The target is a bacterial HhH-GPD domain-containing protein, from a family known for DNA repair. Its binding site is mostly helical, with adjoining loops, and mixes charged, polar and hydrophobic side chains.

Target sequence: MKTDKQKAIAKAVLERYPESYSEMLGIDLAKNTPAPLFQWLNCALLMSARISASQAQRAAGALFTAGFTTPDKMAKTNWDERVKVLNKNGYARYDESTARYIADTTAKLKEDYGGDLRKLREEAGHDPEAERKLLKEFKGIGDVGADIFLREVQTAWDELYPFVDSRAAKAAENLGLDPAPKALSRLANGPGELARLLTGLVQTDLDNAGNDILKAAA

The starting design is a 92-residue minibinder: MSEAEKLLEQLRQESFQAHVENLAAYREGLANGENPDEVSGGLDDEQDEVMDKIAEAYIAVAVAEGVSEEEAEARFKQAYNQVVDEAYAVFQ

A model of the two together, with the target as the first chain:
Amino acid sequence: MKTDKQKAIAKAVLERYPESYSEMLGIDLAKNTPAPLFQWLNCALLMSARISASQAQRAAGALFTAGFTTPDKMAKTNWDERVKVLNKNGYARYDESTARYIADTTAKLKEDYGGDLRKLREEAGHDPEAERKLLKEFKGIGDVGADIFLREVQTAWDELYPFVDSRAAKAAENLGLDPAPKALSRLANGPGELARLLTGLVQTDLDNAGNDILKAAA
Amino acid sequence: MSEAEKLLEQLRQESFQAHVENLAAYREGLANGENPDEVSGGLDDEQDEVMDKIAEAYIAVAVAEGVSEEEAEARFKQAYNQVVDEAYAVFQ
């Protein structure tokens, strides 16, 4: 596929899906500060469950509206309070275990990294492979959760850019794009727009909107 | 009793008492002053795996009977929530 066609497809994706998940939630990852990073880790945990991305996004927003926005605030919540928020936002079957995993994740972050994921980055030596391995040590963060986290945190952690996880790569292939990280990065203006593009590519797959995107790009 | 109904009965038989016992242990932990981030109720990971297997079986049976996957998931979630609500009611 010619570069002009790939750029048109990427533009159509970004017009239909202009924000990454963290941006939709008002999380400013570019600041590289502890609270946004913690909030995004919880979003990645929620989005790795067997529920829709929109339900996970609403649940994350509800936790933040309830004030569960920092490790110290989250650590003071009771399990049943977390369950109530999750249940009201589509986690009916998984609310009890997810509420437990949120607390486990918070406790580990406080114990091992002083409540600050930038210390995880330092322990990993700013190495993407090591960062991924350390992220997966959190209960509830597996391959999917780590990939979702790193996809957007490349906005702040420059050693990651350009980062394209396997799910986003597959979504790119489904639209006929070259899925290589450097190829996709040339379709976006920097790490923030790459995160938006990758999010939009995955959303295109989830919404079965591929034909609509291709028509818009023609 | 239909195959789908048998699986919902299995859901109750495998989970109601576990929810009651685990919630009782949670309430006792809080009453004893344990840290909120170290105590939880609900099913443990092994018990959740049993529920996942029952859910998968129920959805497969319901879909084979012509129910959409979305509707089958909703029916299982409703039955699961009913068990949880009944378990919580023990402590009201």

Every structure and effect on binding described here is a computed estimate, presumably reasonable but never measured. Each round changes the template, meaning the best design so far, and all substitutions are in the binder.

Round 1 makes p.Tyr80Arg in helix 3, which is predicted to weaken binding. The original tyrosine rests against target Arg93, while the variant cannot be placed reliably on the target. An aromatic ring suits the flat face of an arginine, and a second positive charge probably repels it.

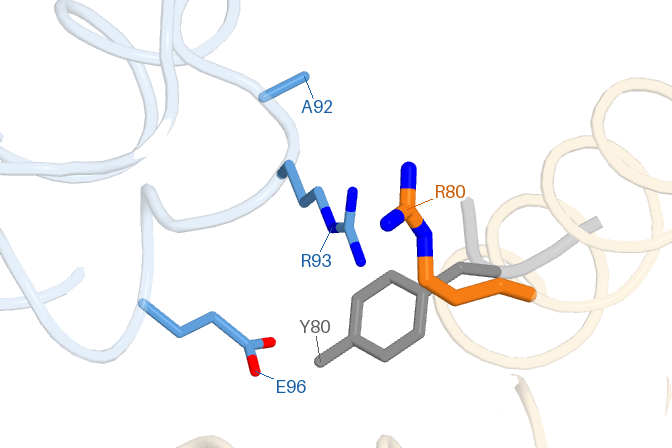
The p.Tyr80Arg site, with the old side chain in gray, the new one in orange, and target Ala92, Arg93 and Glu96 in blue. Throughout, dashed lines are the polar contacts of just the one model drawn; a bond that most other predictions lack is treated as absent in the text.

In round 2, p.Ser40Trp is expected to hurt badly. This small loop serine fits against target Trp79 and Arg100, and with tryptophan no convincing complex forms in the model. The indole may simply be too large for the space.

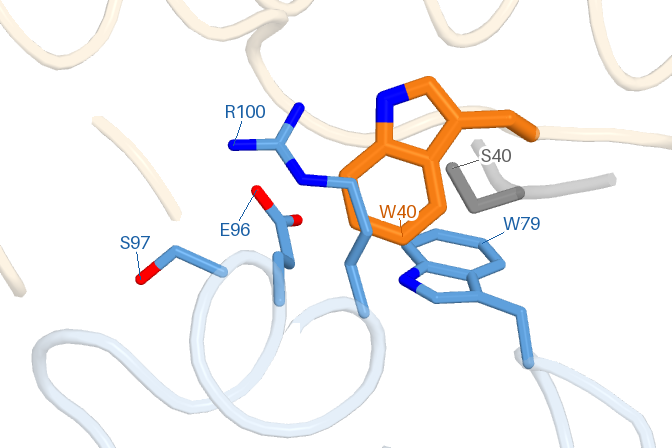
Substitution p.Ser40Trp beside target Trp79, Glu96, Ser97 and Arg100.

Round 3 brings p.Asp37Phe + p.Ala55Gln, a pair predicted to strengthen binding. In the binder's loop, Asp37 touches only target Ala75. Phenylalanine extends this to Met74, Arg82, Ala103 and Thr106, with a backbone hydrogen bond to Arg82. In helix 2, Gln55 grazes target Arg93 and Tyr94, where alanine has no lasting contact. Binder Leu23 also settles against target Trp79, and binder Asp48 and Met51 gain contacts with target Arg93.

Covering a largely nonpolar patch with a ring is a plausible explanation, though neither substitution is tested alone. Both enter the template.

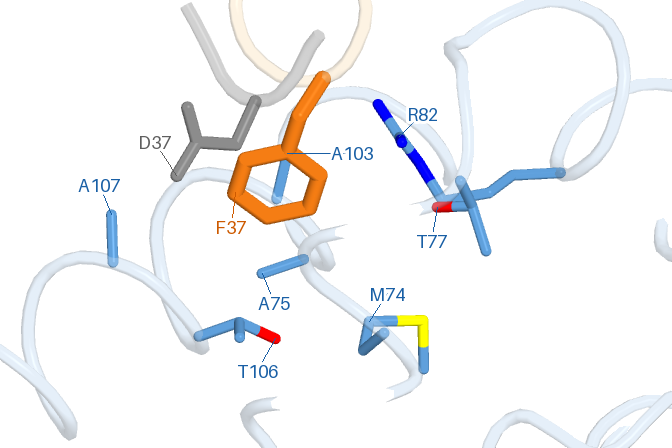
Substitution p.Asp37Phe among target Met74, Ala75, Arg82, Ala103 and Thr106.

Round 4, p.Tyr26Phe + p.Asp48Phe, is predicted to be strongly deleterious. Tyr26 in binder helix 1 lies against target Trp79 and hydrogen-bonds to target Asp80, while Asp48 in helix 2 forms salt bridges with target Arg93 and Arg100. The variant has no dependable placement. Losing the hydroxyl, the charge or both could be responsible.

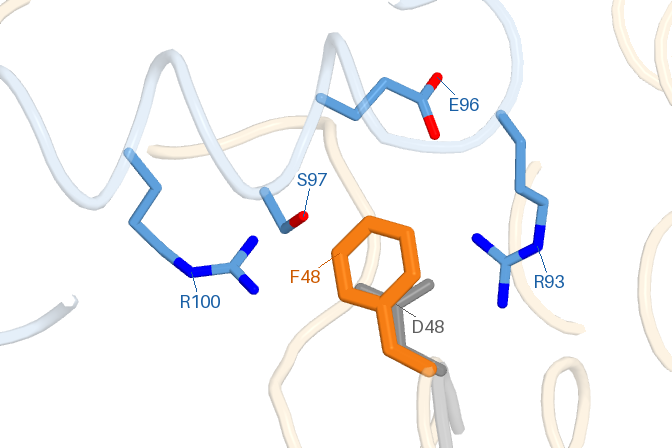
Substitution p.Asp48Phe, overlaid on the template complex, near target Arg93, Glu96, Ser97 and Arg100.

For round 5, p.Tyr26Arg + p.Ser40His, the predicted effect is neutral. Binder Arg26 still leans on target Trp79 and trades the hydrogen bond to Asp80 for a salt bridge. Binder His40 meets target Arg100 as well as the Trp79 that serine touches. The new side chains seem to do much the same jobs as the old, and despite added contacts elsewhere, the template stays.

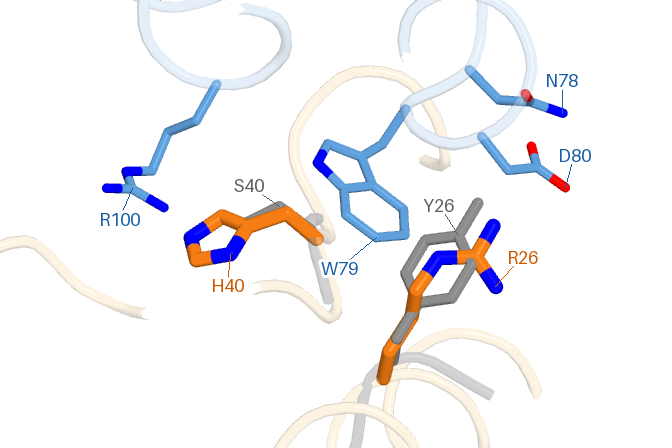
Substitutions p.Tyr26Arg + p.Ser40His with target Asn78, Trp79, Asp80 and Arg100.

Round 6 introduces p.Asp48Thr + p.Asp52Ala and is predicted to diminish binding. Both helix 2 aspartates pair with target Arg93, and Asp52 also hydrogen-bonds to target Tyr94. Afterward, threonine merely rests on Tyr94 and alanine on Arg93. New hydrogen bonds from binder Leu43 and Gln55 apparently fail to make up for the lost charge pairing.

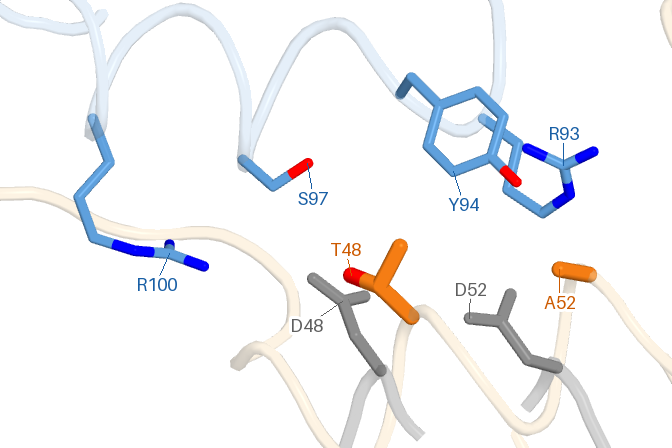
Substitutions p.Asp48Thr + p.Asp52Ala facing target Arg93, Tyr94, Ser97 and Arg100.

In round 7, p.Leu43Met + p.Asp44Glu is predicted to weaken binding sharply. In the template's loop, Leu43 makes a backbone hydrogen bond to target Arg100, which Asp44 only brushes. The variant finds no trustworthy position on the target. These contacts do not explain so large an effect from conservative changes, although the loop's shape may be disturbed.

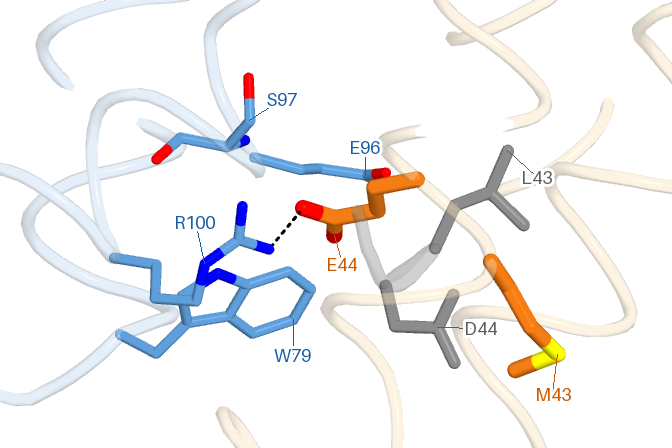
Substitutions p.Leu43Met + p.Asp44Glu near target Trp79, Glu96, Ser97 and Arg100.

Round 8 tests p.Asp44Trp alone, and it is expected to hurt severely. Aspartate has only marginal contact with target Arg100, yet tryptophan leaves the bound arrangement uncertain. A bulky ring might crowd the loop or alter its conformation.

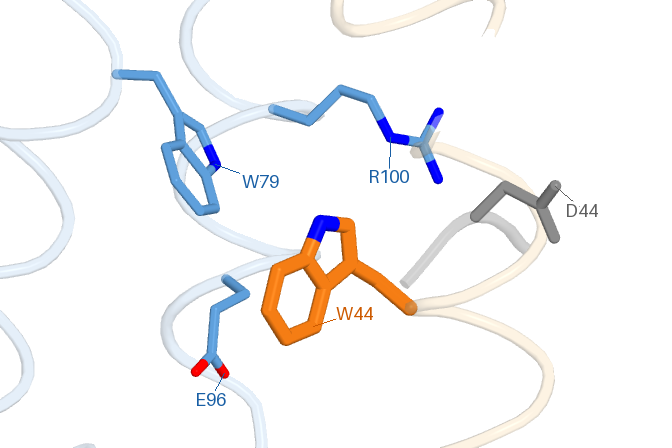
Substitution p.Asp44Trp with target Trp79, Glu96 and Arg100.

With p.Glu56Asp, round 9 is predicted to boost binding. This helix 2 position keeps its salt bridge to target Arg50 on a side chain one methylene shorter. Binder Asp52 now pairs with Arg50 too, and binder Gln55 and Tyr80 gain hydrogen bonds to target Tyr94 and Glu96, respectively. The shorter acid may let neighboring residues sit more favorably. Asp56 is carried forward.

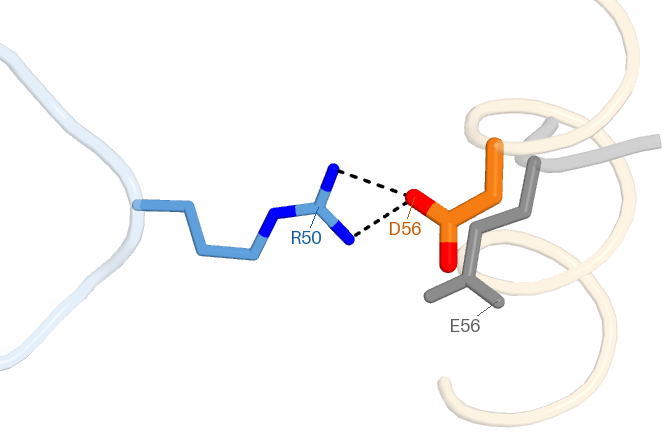
Substitution p.Glu56Asp opposite target Arg50.

Round 10, p.Asp44Thr, is predicted to be neutral. Like aspartate, threonine just skims target Arg100. Elsewhere, binder Tyr88 replaces Tyr80 in hydrogen bonding to target Glu96, and some packing is lost. Together with rounds 7 and 8, this suggests that compactness matters more than charge at position 44. The template keeps aspartate.

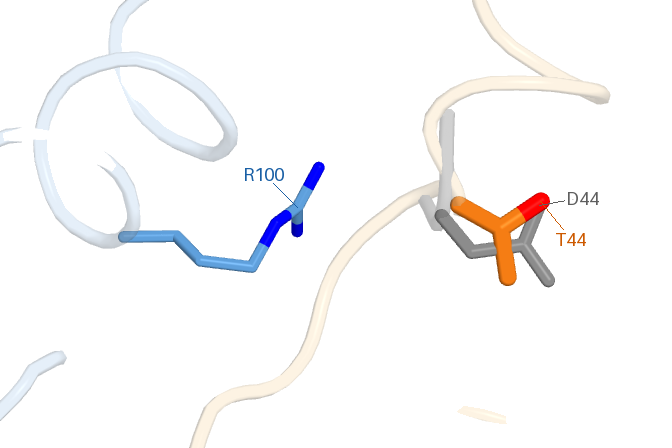
Substitution p.Asp44Thr next to target Arg100.

Round 11 combines p.Phe76Gly + p.Tyr80Asn, with a strongly deleterious predicted effect. In the template, Phe76 lightly touches target Arg93, while Tyr80 lies against it and hydrogen-bonds to target Glu96. No reliable complex emerges for the variant. Removing both rings probably strips packing from this region, and glycine may also destabilize helix 3.

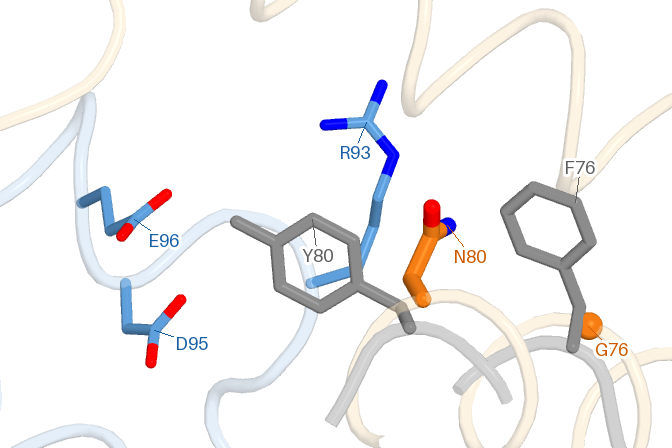
Substitutions p.Phe76Gly + p.Tyr80Asn, overlaid on the template complex, with target Arg93, Asp95 and Glu96.

In round 12, p.Tyr26Thr + p.Tyr80His is predicted to diminish binding greatly. Binder Tyr26 engages target Trp79 and Asp80, and binder Tyr80 engages target Arg93 and Glu96. The smaller replacements may fall short of these partners, but the variant's placement is too uncertain to tell, and the two effects cannot be separated.

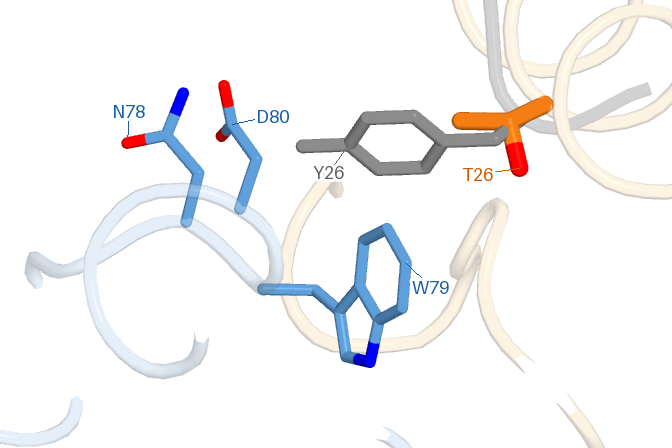
Substitution p.Tyr26Thr, overlaid on the template complex, beside target Asn78, Trp79 and Asp80.

Round 13 makes p.Phe37Ile + p.Asp56Gln, which is expected to hurt. Isoleucine keeps target Ala75 and Ala103 but gives up Met74, Arg82 and Thr106. Glutamine reduces the salt bridge with target Arg50 to a glancing touch. Binder Leu23, Asp48 and Met51 also lose the contacts noted in round 3. Both the smaller nonpolar surface and the missing charge could contribute.

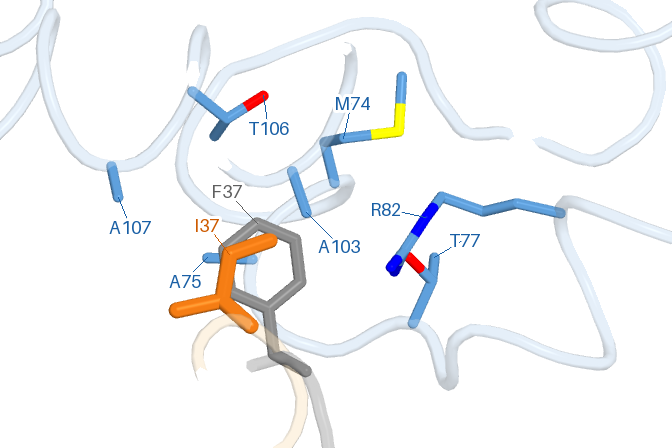
Substitution p.Phe37Ile among target Met74, Ala75, Arg82, Ala103 and Thr106.

Round 14, p.Met51Val + p.Asn81Gln, is predicted to be beneficial. Valine in helix 2 preserves the packing against target Arg93, and glutamine in helix 3 preserves the hydrogen bond to target Asn87. Nearby, binder Glu73 replaces Asp52 as a partner of target Arg50, and binder Lys77 shifts from target Ala92 to Arg93. A subtle repositioning may be at work, but the contacts give no clear cause. Both substitutions join the template.

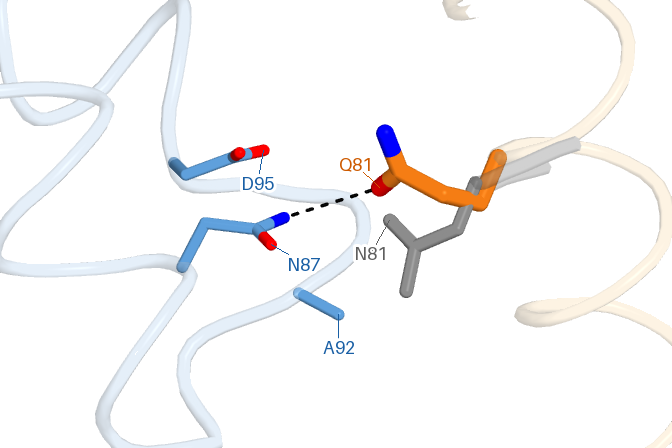
Substitution p.Asn81Gln near target Asn87, Ala92 and Asp95.

In round 15, p.Asp48Glu + p.Ala74Glu is predicted to leave binding about the same. Binder Glu48 retains the salt bridge to target Arg93 and touches target Ser97, although its backbone hydrogen bond disappears, as does the packing of binder Leu23. Binder position 74, in helix 3, has no persistent target contact before or after. Keeping the charge at 48 seems to be enough, and the template is unchanged.

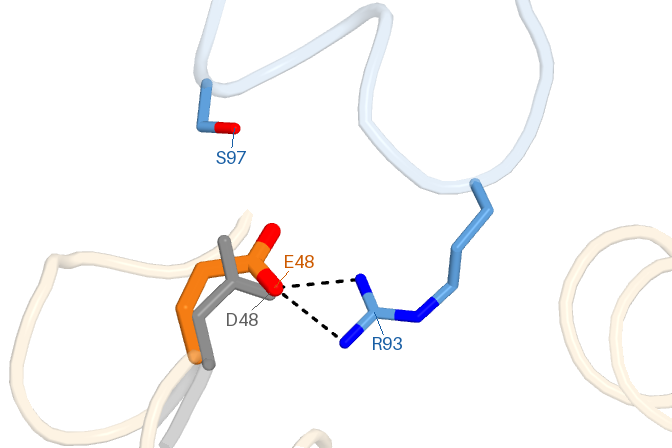
Substitution p.Asp48Glu with target Arg93 and Ser97.

The best design in the series is the round 14 template, carrying p.Asp37Phe + p.Met51Val + p.Ala55Gln + p.Glu56Asp + p.Asn81Gln. It is predicted to bind far better than the start, and its interface is modelled with confidence.

Final sequence: MSEAEKLLEQLRQESFQAHVENLAAYREGLANGENPFEVSGGLDDEQDEVVDKIQDAYIAVAVAEGVSEEEAEARFKQAYQQVVDEAYAVFQ

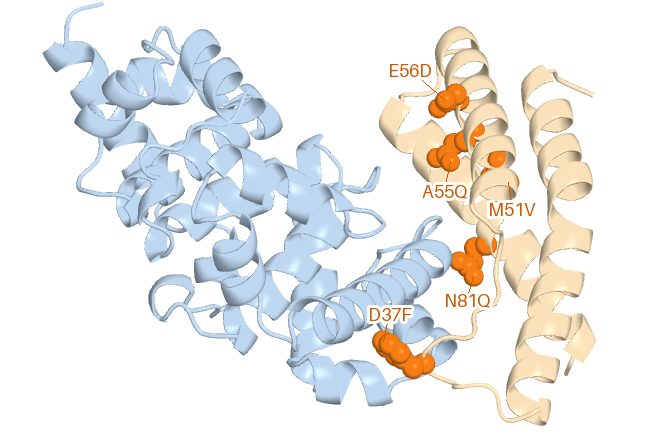
The whole final complex, with the target in pale blue, the binder in pale orange, and side chains that differ from the start as orange spheres.

Against this target, the predictions favor aromatic packing combined with an acidic helix face. Binder Phe37 covers the patch around target Met74, Ala75 and Ala103, and binder Tyr80 offers a ring to target Arg93 and a hydrogen bond to Glu96. Binder position 26 suits tyrosine or, apparently, arginine, both long enough to lie on target Trp79 and make a polar contact with Asp80.

The favored binder acids are Asp45 for target Arg100 and Lys139, Asp or Glu at 48 along with Asp52 for target Arg93, and Asp56 and Glu73 for target Arg50. Binder Val51 supplies packing and Gln55 and Gln81 supply hydrogen bonds, though their individual value is untested.

The predictions argue against tryptophan at binder loop positions 40 and 44 and against arginine at 80. Less directly, the paired substitutions warn against shrinking the interface aromatics, neutralizing the acids that face the target's arginines, or altering loop positions 43 and 44 together.